The binder covers a mostly helical surface near the C-terminus of adenylyl-sulfate kinase, an enzyme of sulfate activation, here from the Bacteroidota/Chlorobiota group. Acidic and hydrophobic side chains lie together on this surface, bordered by strand and loop.

Target sequence: MQTGHSILIITGPAGSGKTSAAETVFDLLSAKKIPSAVIDFDWLTAAYPPPADDRFNFRLGILNLRSILPNYIAKGINLFVIPTVVESEEEIKVFNELISGSDIYVVRLKAAPATLHKRLEKREIGSLLNWHKKRALELIEMFESKQLEDIIIDTENKSIESIAEEILLVWPGKTK

Starting minibinder, 66 residues: NLSKEEEKFFKFFLKFLEENFKHADKMSPEIKKVVFKRLYEEFVEEKGGKSITFEKFEEFLKRELL

Here is the predicted structure of the unmutated complex.
């Protein structure tokens, strides 16, 4: 008998649309009456100050997620959509271990650096914009080097709805 | 690469996507092929190699994707 739990990580650099894609996937599943959850990992890490050796509060986010996931499972939620940056196989394994016997699938959203920067310019200003632009380039290099994803979805010239449909098409765990 | 039989079912799969997914024309050809290979393999396994027809594949696709 299978546990039936599946975790979808939607990852990618800043400006790639991770949060919007995850929310839209959740909306599509909800419209089909398929029980699911979308959990914004950034909100679970948003605490100041972060530890010096964990500047993005990954450990805090995991502690919080571990505490809340049993509540979702008790309500019969089997599908979890989590937009987040993952930077190592170890981090992916930590997510996978949060639910015993779960499968995990990692989708990376991709766009050209110029496209990412244009998207960031629409949302950010000042020194925060410059930080996000630099961080996006760093993440592109990291993703190309480590290839942490199971699949890459190109976001160029696509609506968020089109991207979300493509994500649902590729996600093996969304079906029973 | 797809066999000649797989190509026929892949063309059927592509038509199924166009008819049932609003944004099928925006989906990557590579993504469509990856998904097809997975679903077709699952379909053949479920049927034990029997009744590999377009009608039965369509029933399978509706169950899995719709």
């Amino acid at each position: 008998m299978q546990t039936g739990h599946s975790i979808l990580i939607i990852t990618g650099p800043a400006g790639s649309g991770k949060t919007s894609a995850a929310e839209t996937v959740f909306d599509l599943l909800s419209a089909k009456k398929i029980p699911s959850a979308v959990i914004d990992f950034d909100w679970l890490t948003a605490a100041y100050p972060p530890p010096a050796d964990d500047r993005f509060n990954f450990r805090l986010g995991i502690l919080n997620l571990r505490s809340i996931l049993p509540n979702y499972i008790a309500k019969g939620i089997n599908l979890f959509v989590i937009p987040t940056v993952v930077e190592s196989e170890e981090e992916i394994k930590v997510f996978n271990e949060l639910i015993s016997g779960s499968d995990i699938y990692v989708v990376r959203l991709k766009a050209a650096p110029a496209t990412l920067h244009k998207r960031l310019e629409k949302r950010e200003i000042g020194s925060l914009l410059n930080w996000h632009k630099k961080r996006a380039l760093e993440l592109i290099e990291m993703f190309e080097s480590k290839q942490l994803e199971d699949i890459i979805i190109d976001t160029e010239n696509k609506s968020i709805e089109s991207i979300a449909e493509e994500i649902l098409l590729v996600w093996p765990g969304k079906t029973k | 690469n797809l066999s000649k039989e797989e190509e026929k079912f892949f063309k059927f799969f592509l038509k199924f996507l166009e008819e049932n997914f609003k944004h099928a024309d925006k989906m990557s050809p590579e993504i469509k092929k990856v998904v097809f290979k997975r679903l077709y393999e699952e379909f053949v396994e479920e049927k034990g190699g029997k009744s590999i027809t377009f009608e039965k594949f369509e029933e399978f696709l509706k169950r899995e994707l719709l």

All complexes described here are computer models, and the binding outcomes drawn from them are predictions, not measurements. Each step makes one change to the incumbent, the best design so far, and is judged against it.

## Step 1: Position 38

Problem: What does p.Arg38Tyr do in the binder's second helix?

Solution: Predicted binding is greatly reduced, and the starting design stays. Arg38 hydrogen-bonds to the backbone of target Val170 and rests against Pro172. The variant has no reliable placement on the target, perhaps because a rigid ring cannot follow arginine's flexible path in this setting.

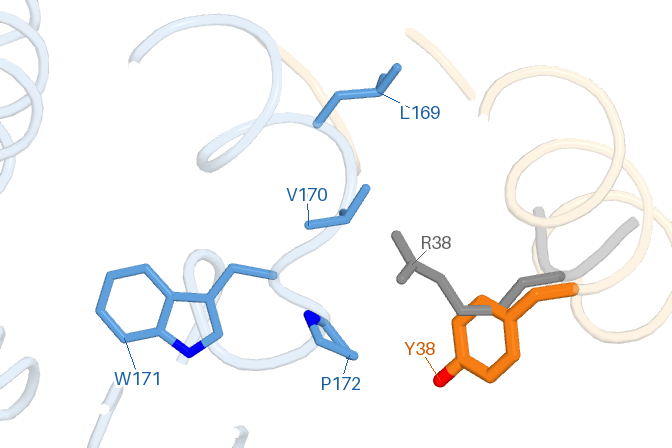
The p.Arg38Tyr change near target Leu169 to Pro172, with the old side chain gray, the new one orange and target residues blue. Only one of the repeated predictions is pictured each time, with dashes for its possible hydrogen bonds; some don't hold up in repeat predictions, and the text doesn't count them.

## Step 2: Position 27

Problem: How does p.Met27Phe fare in the loop before the second helix?

Solution: It is predicted to be strongly deleterious and is dropped. Met27 lies against target Glu165, Glu166 and Leu169. Phenylalanine is also hydrophobic, but may be too stiff for the present arrangement; the model finds no convincing complex.

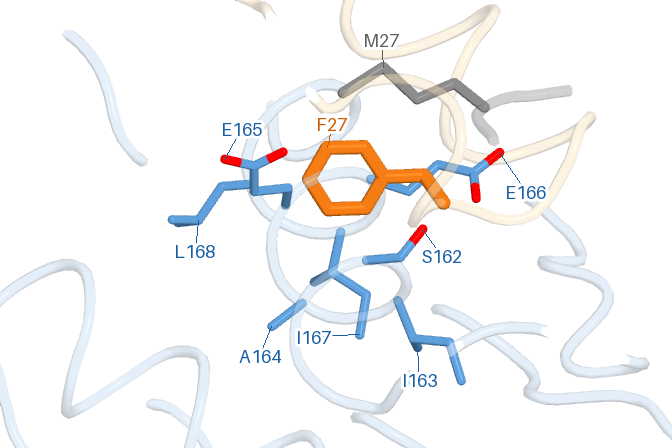
The p.Met27Phe variant overlaid on the incumbent's pose, beside target Ser162 to Leu168.

## Step 3: Position 35

Problem: What follows from p.Val35Trp, in the second helix?

Solution: Predicted binding falls sharply, so valine stays. Val35 meets target Leu169 and Val170, whereas the variant cannot be placed with confidence. The much larger indole probably holds the helices apart.

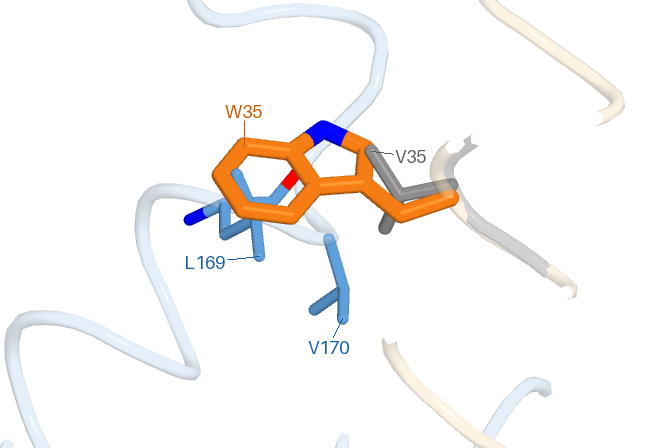
The p.Val35Trp variant overlaid on the incumbent's pose, with target Leu169 and Val170.

## Step 4: Position 24

Problem: What is the effect of p.Ala24Thr, in the loop after the first helix?

Solution: The change is predicted to be highly deleterious and is discarded. Ala24 only grazes target Glu165, which hardly explains why no dependable complex emerges. Threonine's branched side chain may distort the loop.

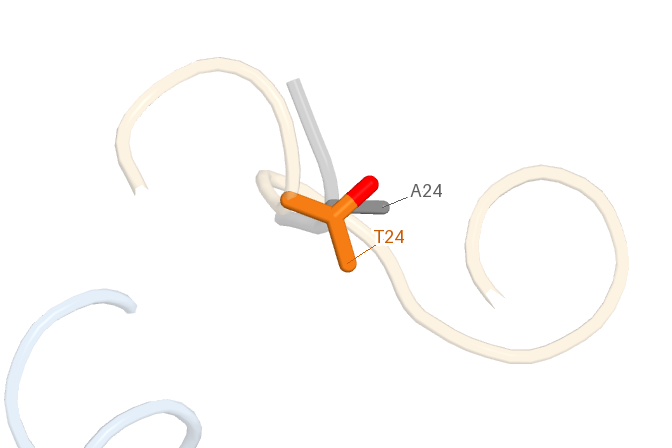
The p.Ala24Thr variant overlaid on the incumbent's pose, with no target residue close enough to draw.

## Step 5: Position 35

Problem: What does p.Val35Ala do in the second helix?

Solution: Predicted binding is improved, and this variant becomes the incumbent. Ala35 keeps valine's contact with target Leu169 but gives up Val170. Binder Val34 now reaches target Ile151, and Arg38 bonds to the backbone of Leu169, although binder Glu64 loses its hydrogen bond to Thr175. Taken with the tryptophan result, this suggests that a small side chain lets the helix settle more favorably.

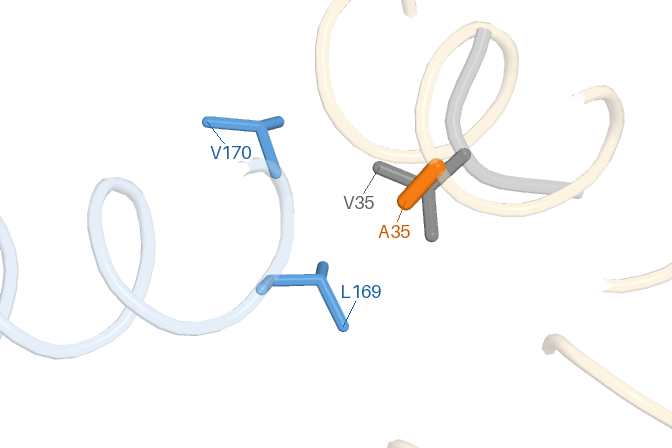
The p.Val35Ala change beside target Leu169 and Val170.

## Step 6: Position 27

Problem: With Ala35 in place, how does the loop change p.Met27Phe fare?

Solution: This time it is predicted to be beneficial, and it is kept. Phe27 touches the same target residues as methionine: Glu165, Glu166 and Leu169. Its broad ring may cover the leucine and the glutamates' carbon chains more fully. Only Ala35 distinguishes this variant from that of step 2, so the ring's value depends on its surroundings.

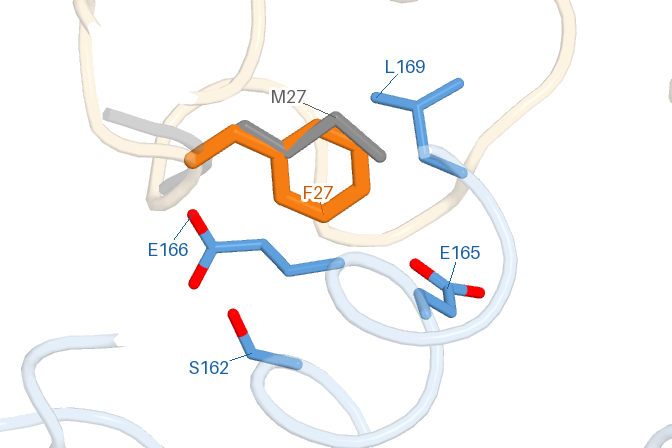
The p.Met27Phe change with target Ser162, Glu165, Glu166 and Leu169.

## Step 7: Position 38

Problem: What happens with p.Arg38Ser in the second helix?

Solution: Predicted binding is severely reduced, and arginine remains. Arg38 hydrogen-bonds to the backbone of target Leu169 and leans on Pro172. Serine is probably too short to do either, and the variant finds no credible binding position.

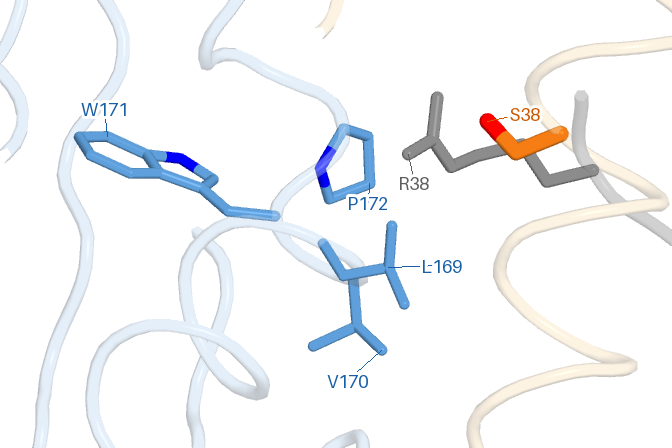
The p.Arg38Ser change near target Leu169 to Pro172.

## Step 8: Position 31

Problem: How does p.Ile31Phe affect the beginning of the second helix?

Solution: It is predicted to be very deleterious and is set aside. Ile31 nestles among target Ile151, Ile153, Glu166 and Val170. The variant's placement is uncertain, plausibly because a ring overfills this space between strand and helix.

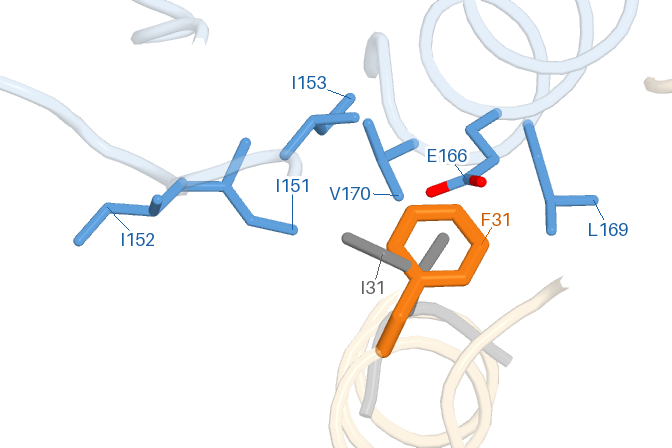
The p.Ile31Phe change among target Ile151, Ile153, Glu166 and Val170.

## Step 9: Position 23

Problem: What comes of p.His23Phe, in the loop after the first helix?

Solution: Predicted binding is essentially unchanged, so the incumbent stands. His23 touches target Glu161, Ser162 and Glu165, and its backbone hydrogen-bonds to Glu165. Phe23 retains only the Glu161 and Ser162 contacts. Either ring seems adequate here, and the link to Glu165 appears dispensable.

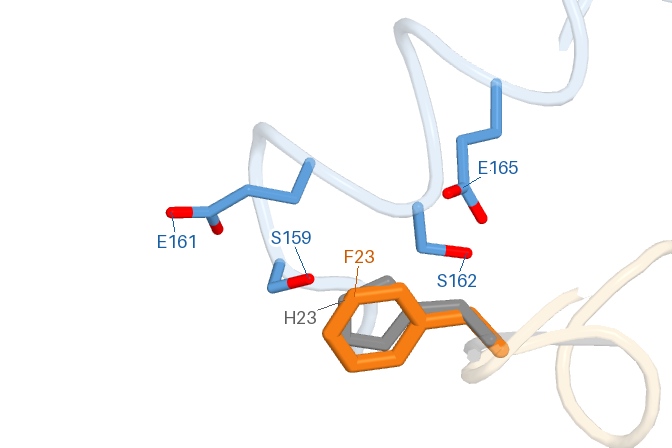
The p.His23Phe change beside target Ser159, Glu161, Ser162 and Glu165.

## Step 10: Position 31

Problem: What does p.Ile31Ser do in the second helix?

Solution: Predicted binding is improved, and Ser31 is carried forward. Isoleucine's contacts with target Ile151, Ile153 and Val170 disappear, but serine still touches Glu166 and now hydrogen-bonds to it. Binder Ser28 also gains a bond to Glu166, and the backbone of binder Lys26 bonds to target Lys158, while His23 loses its packing and backbone bond with Glu165. Giving the Glu166 carboxylate polar partners apparently outweighs the lost hydrophobic contact.

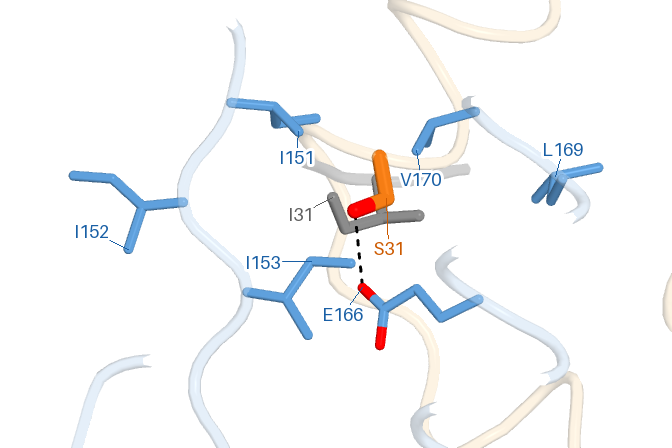
The p.Ile31Ser change among target Ile151, Ile153, Glu166 and Val170.

## Step 11: Position 38

Problem: In a binder with Phe27, Ser31 and Ala35, what does p.Arg38Tyr do?

Solution: The change is now predicted to be beneficial and joins the incumbent. Arg38 bonds to target Thr175 and the Leu169 backbone, and touches Pro172. Tyr38 gives up Thr175 but hydrogen-bonds to Lys174 and the backbones of Leu169 and Trp171, while lying against Val170, Trp171 and Pro172. A ring with a hydroxyl offers both surface and polarity where the target helix ends. The intervening changes presumably let it fit as it could not in step 1, though none can be singled out.

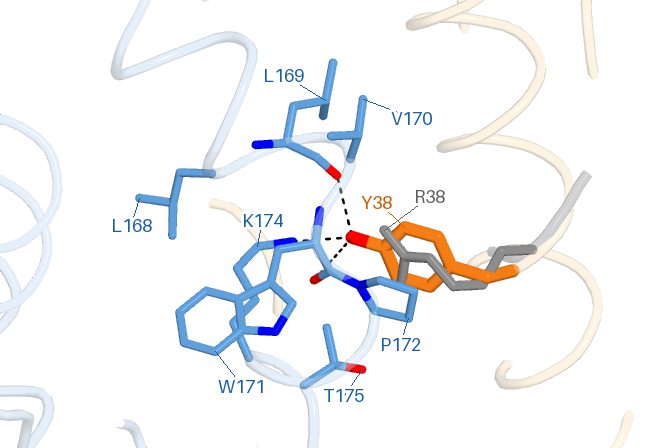
The p.Arg38Tyr change with target Leu168 to Pro172, Lys174 and Thr175.

## Step 12: Position 27

Problem: What is the result of p.Phe27Gln in the loop?

Solution: A large reduction in binding is predicted, and phenylalanine stays. Phe27 covers target Glu165, Glu166 and Leu169, while the glutamine variant yields no trustworthy complex. Despite the nearby acids, this position seems to need a hydrophobic side chain.

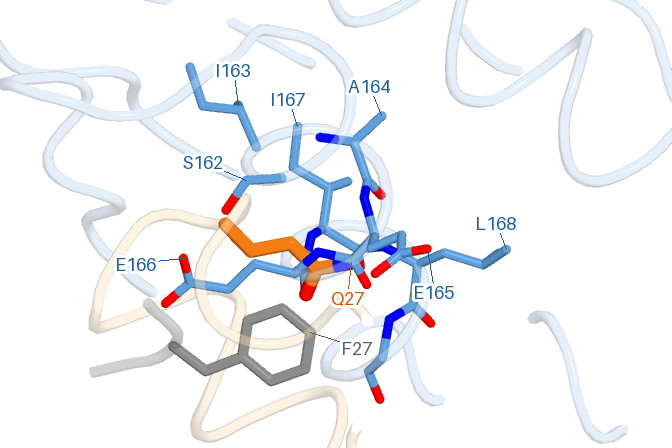
The p.Phe27Gln variant overlaid on the incumbent's pose, beside target Ser162 to Leu169.

## Step 13: Position 5

Problem: What does p.Glu5Gln do near the start of the first helix?

Solution: It is predicted to be neutral and is not adopted. Neither side chain makes lasting contact with the target, so removing this charge probably leaves the interface undisturbed.

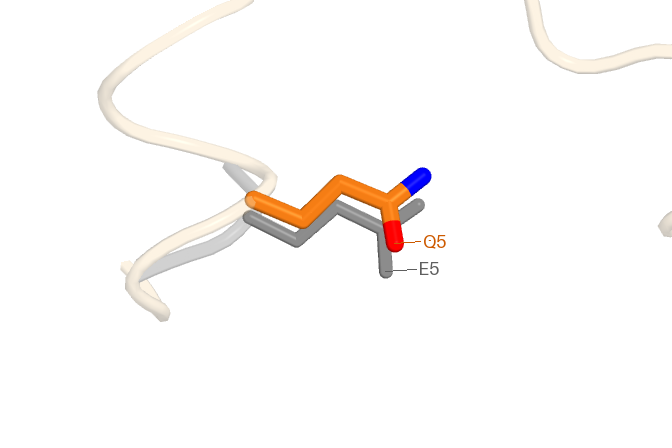
The p.Glu5Gln change, with no target residue close enough to draw.

## Step 14: Position 18

Problem: How does p.Glu18Ala fare later in the first helix?

Solution: Predicted binding drops steeply, and the change is rejected. Glu18 has no persistent target contact, yet the variant cannot be positioned reliably. The contacts offer no explanation; the glutamate might support the binder's own structure.

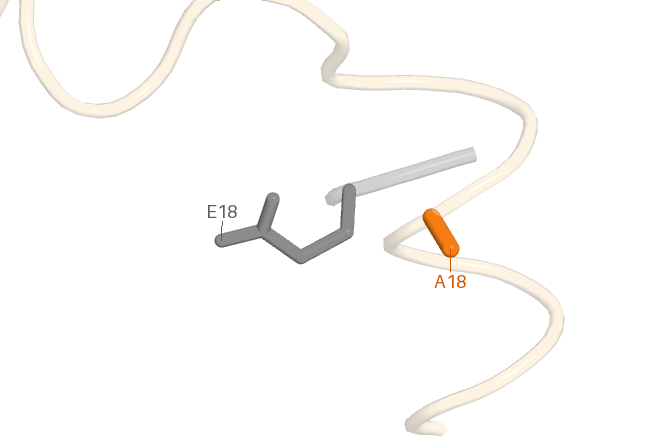
The p.Glu18Ala variant overlaid on the incumbent's pose, with no target residue close enough to draw.

## Step 15: Position 21

Problem: What follows from p.Phe21Ile, in the loop just past the first helix?

Solution: Predicted binding is reduced, so Phe21 is retained. Both residues merely brush target Glu165. Binder His23 regains packing against Glu165, but Tyr38 loses its bond to the backbone of target Trp171. The effect looks indirect, perhaps a shift in the binder's internal packing.

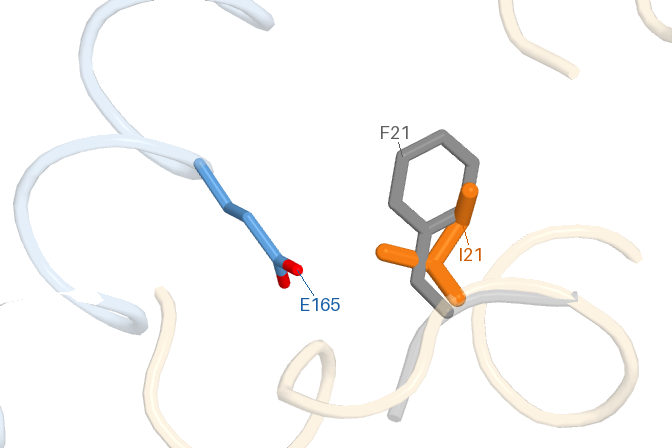
The p.Phe21Ile change near target Glu165.

## Step 16: Position 39

Problem: What is the effect of p.Leu39Trp in the second helix?

Solution: It is predicted to be deleterious, and leucine stays. Trp39 presses against target Thr175, which leucine only skims. However, neighboring Tyr38 loses its Val170 contact and its bonds to the Leu169 and Trp171 backbones, bonding to the Pro172 backbone instead. The added bulk seems to displace a more valuable residue.

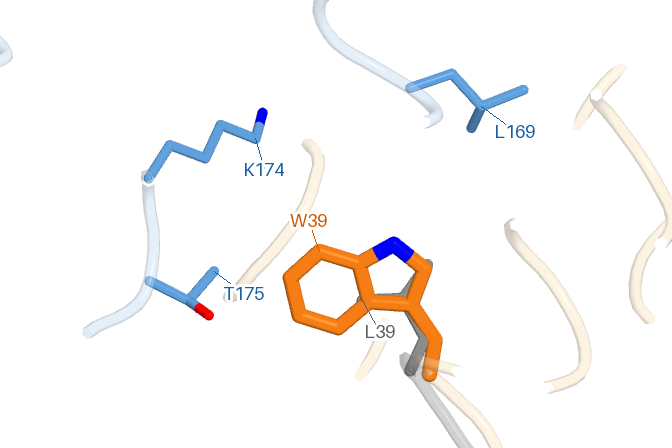
The p.Leu39Trp change with target Leu169, Lys174 and Thr175.

## Step 17: Position 31

Problem: What happens with p.Ser31Val in the second helix?

Solution: Predicted binding is reduced, and serine is kept. Val31 touches target Ile151, Glu166 and Val170, and binder Val34 also reaches Val170, but serine's hydrogen bond to Glu166 is gone. As with isoleucine, extra hydrophobic contact appears to be worth less than that bond.

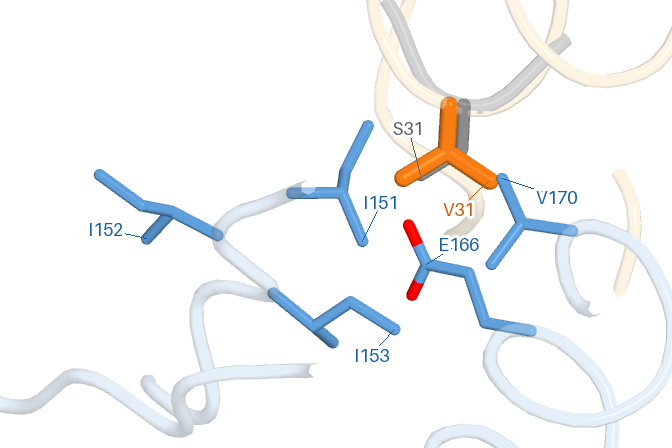
The p.Ser31Val change among target Ile151, Ile153, Glu166 and Val170.

## What this target wants

The best design comes from step 11 and carries p.Met27Phe, p.Ile31Ser, p.Val35Ala and p.Arg38Tyr. Its interface is modeled with confidence, and its predicted binding is greatly improved over the start.

Final sequence: NLSKEEEKFFKFFLKFLEENFKHADKFSPESKKVAFKYLYEEFVEEKGGKSITFEKFEEFLKRELL

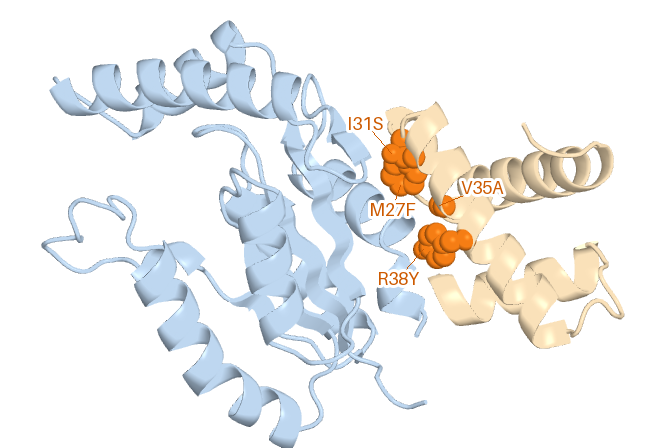
The whole final complex, with the target pale blue, the binder pale orange and the side chains that differ from the start as orange spheres.

The predictions favor hydrophobic cover for target Leu169, supplied by binder Leu17, Phe27, Ala35 and Leu65. Around that center, they favor an aromatic ring at binder position 27, a small hydrogen-bond donor at 31 for target Glu166, and a small side chain at 35. At 38 they favor tyrosine, which lies along target Val170 to Pro172 and bonds to the backbone there. The rings at 27 and 38 help only after other changes are in place, so a change rejected once can merit another try.

The models disfavor bulk at binder positions 31, 35 and 39, glutamine at 27 and serine at 38. They tolerate the changes tried at 5 and 23, but favor keeping Glu18, Phe21 and Ala24, even though these touch the target little or not at all.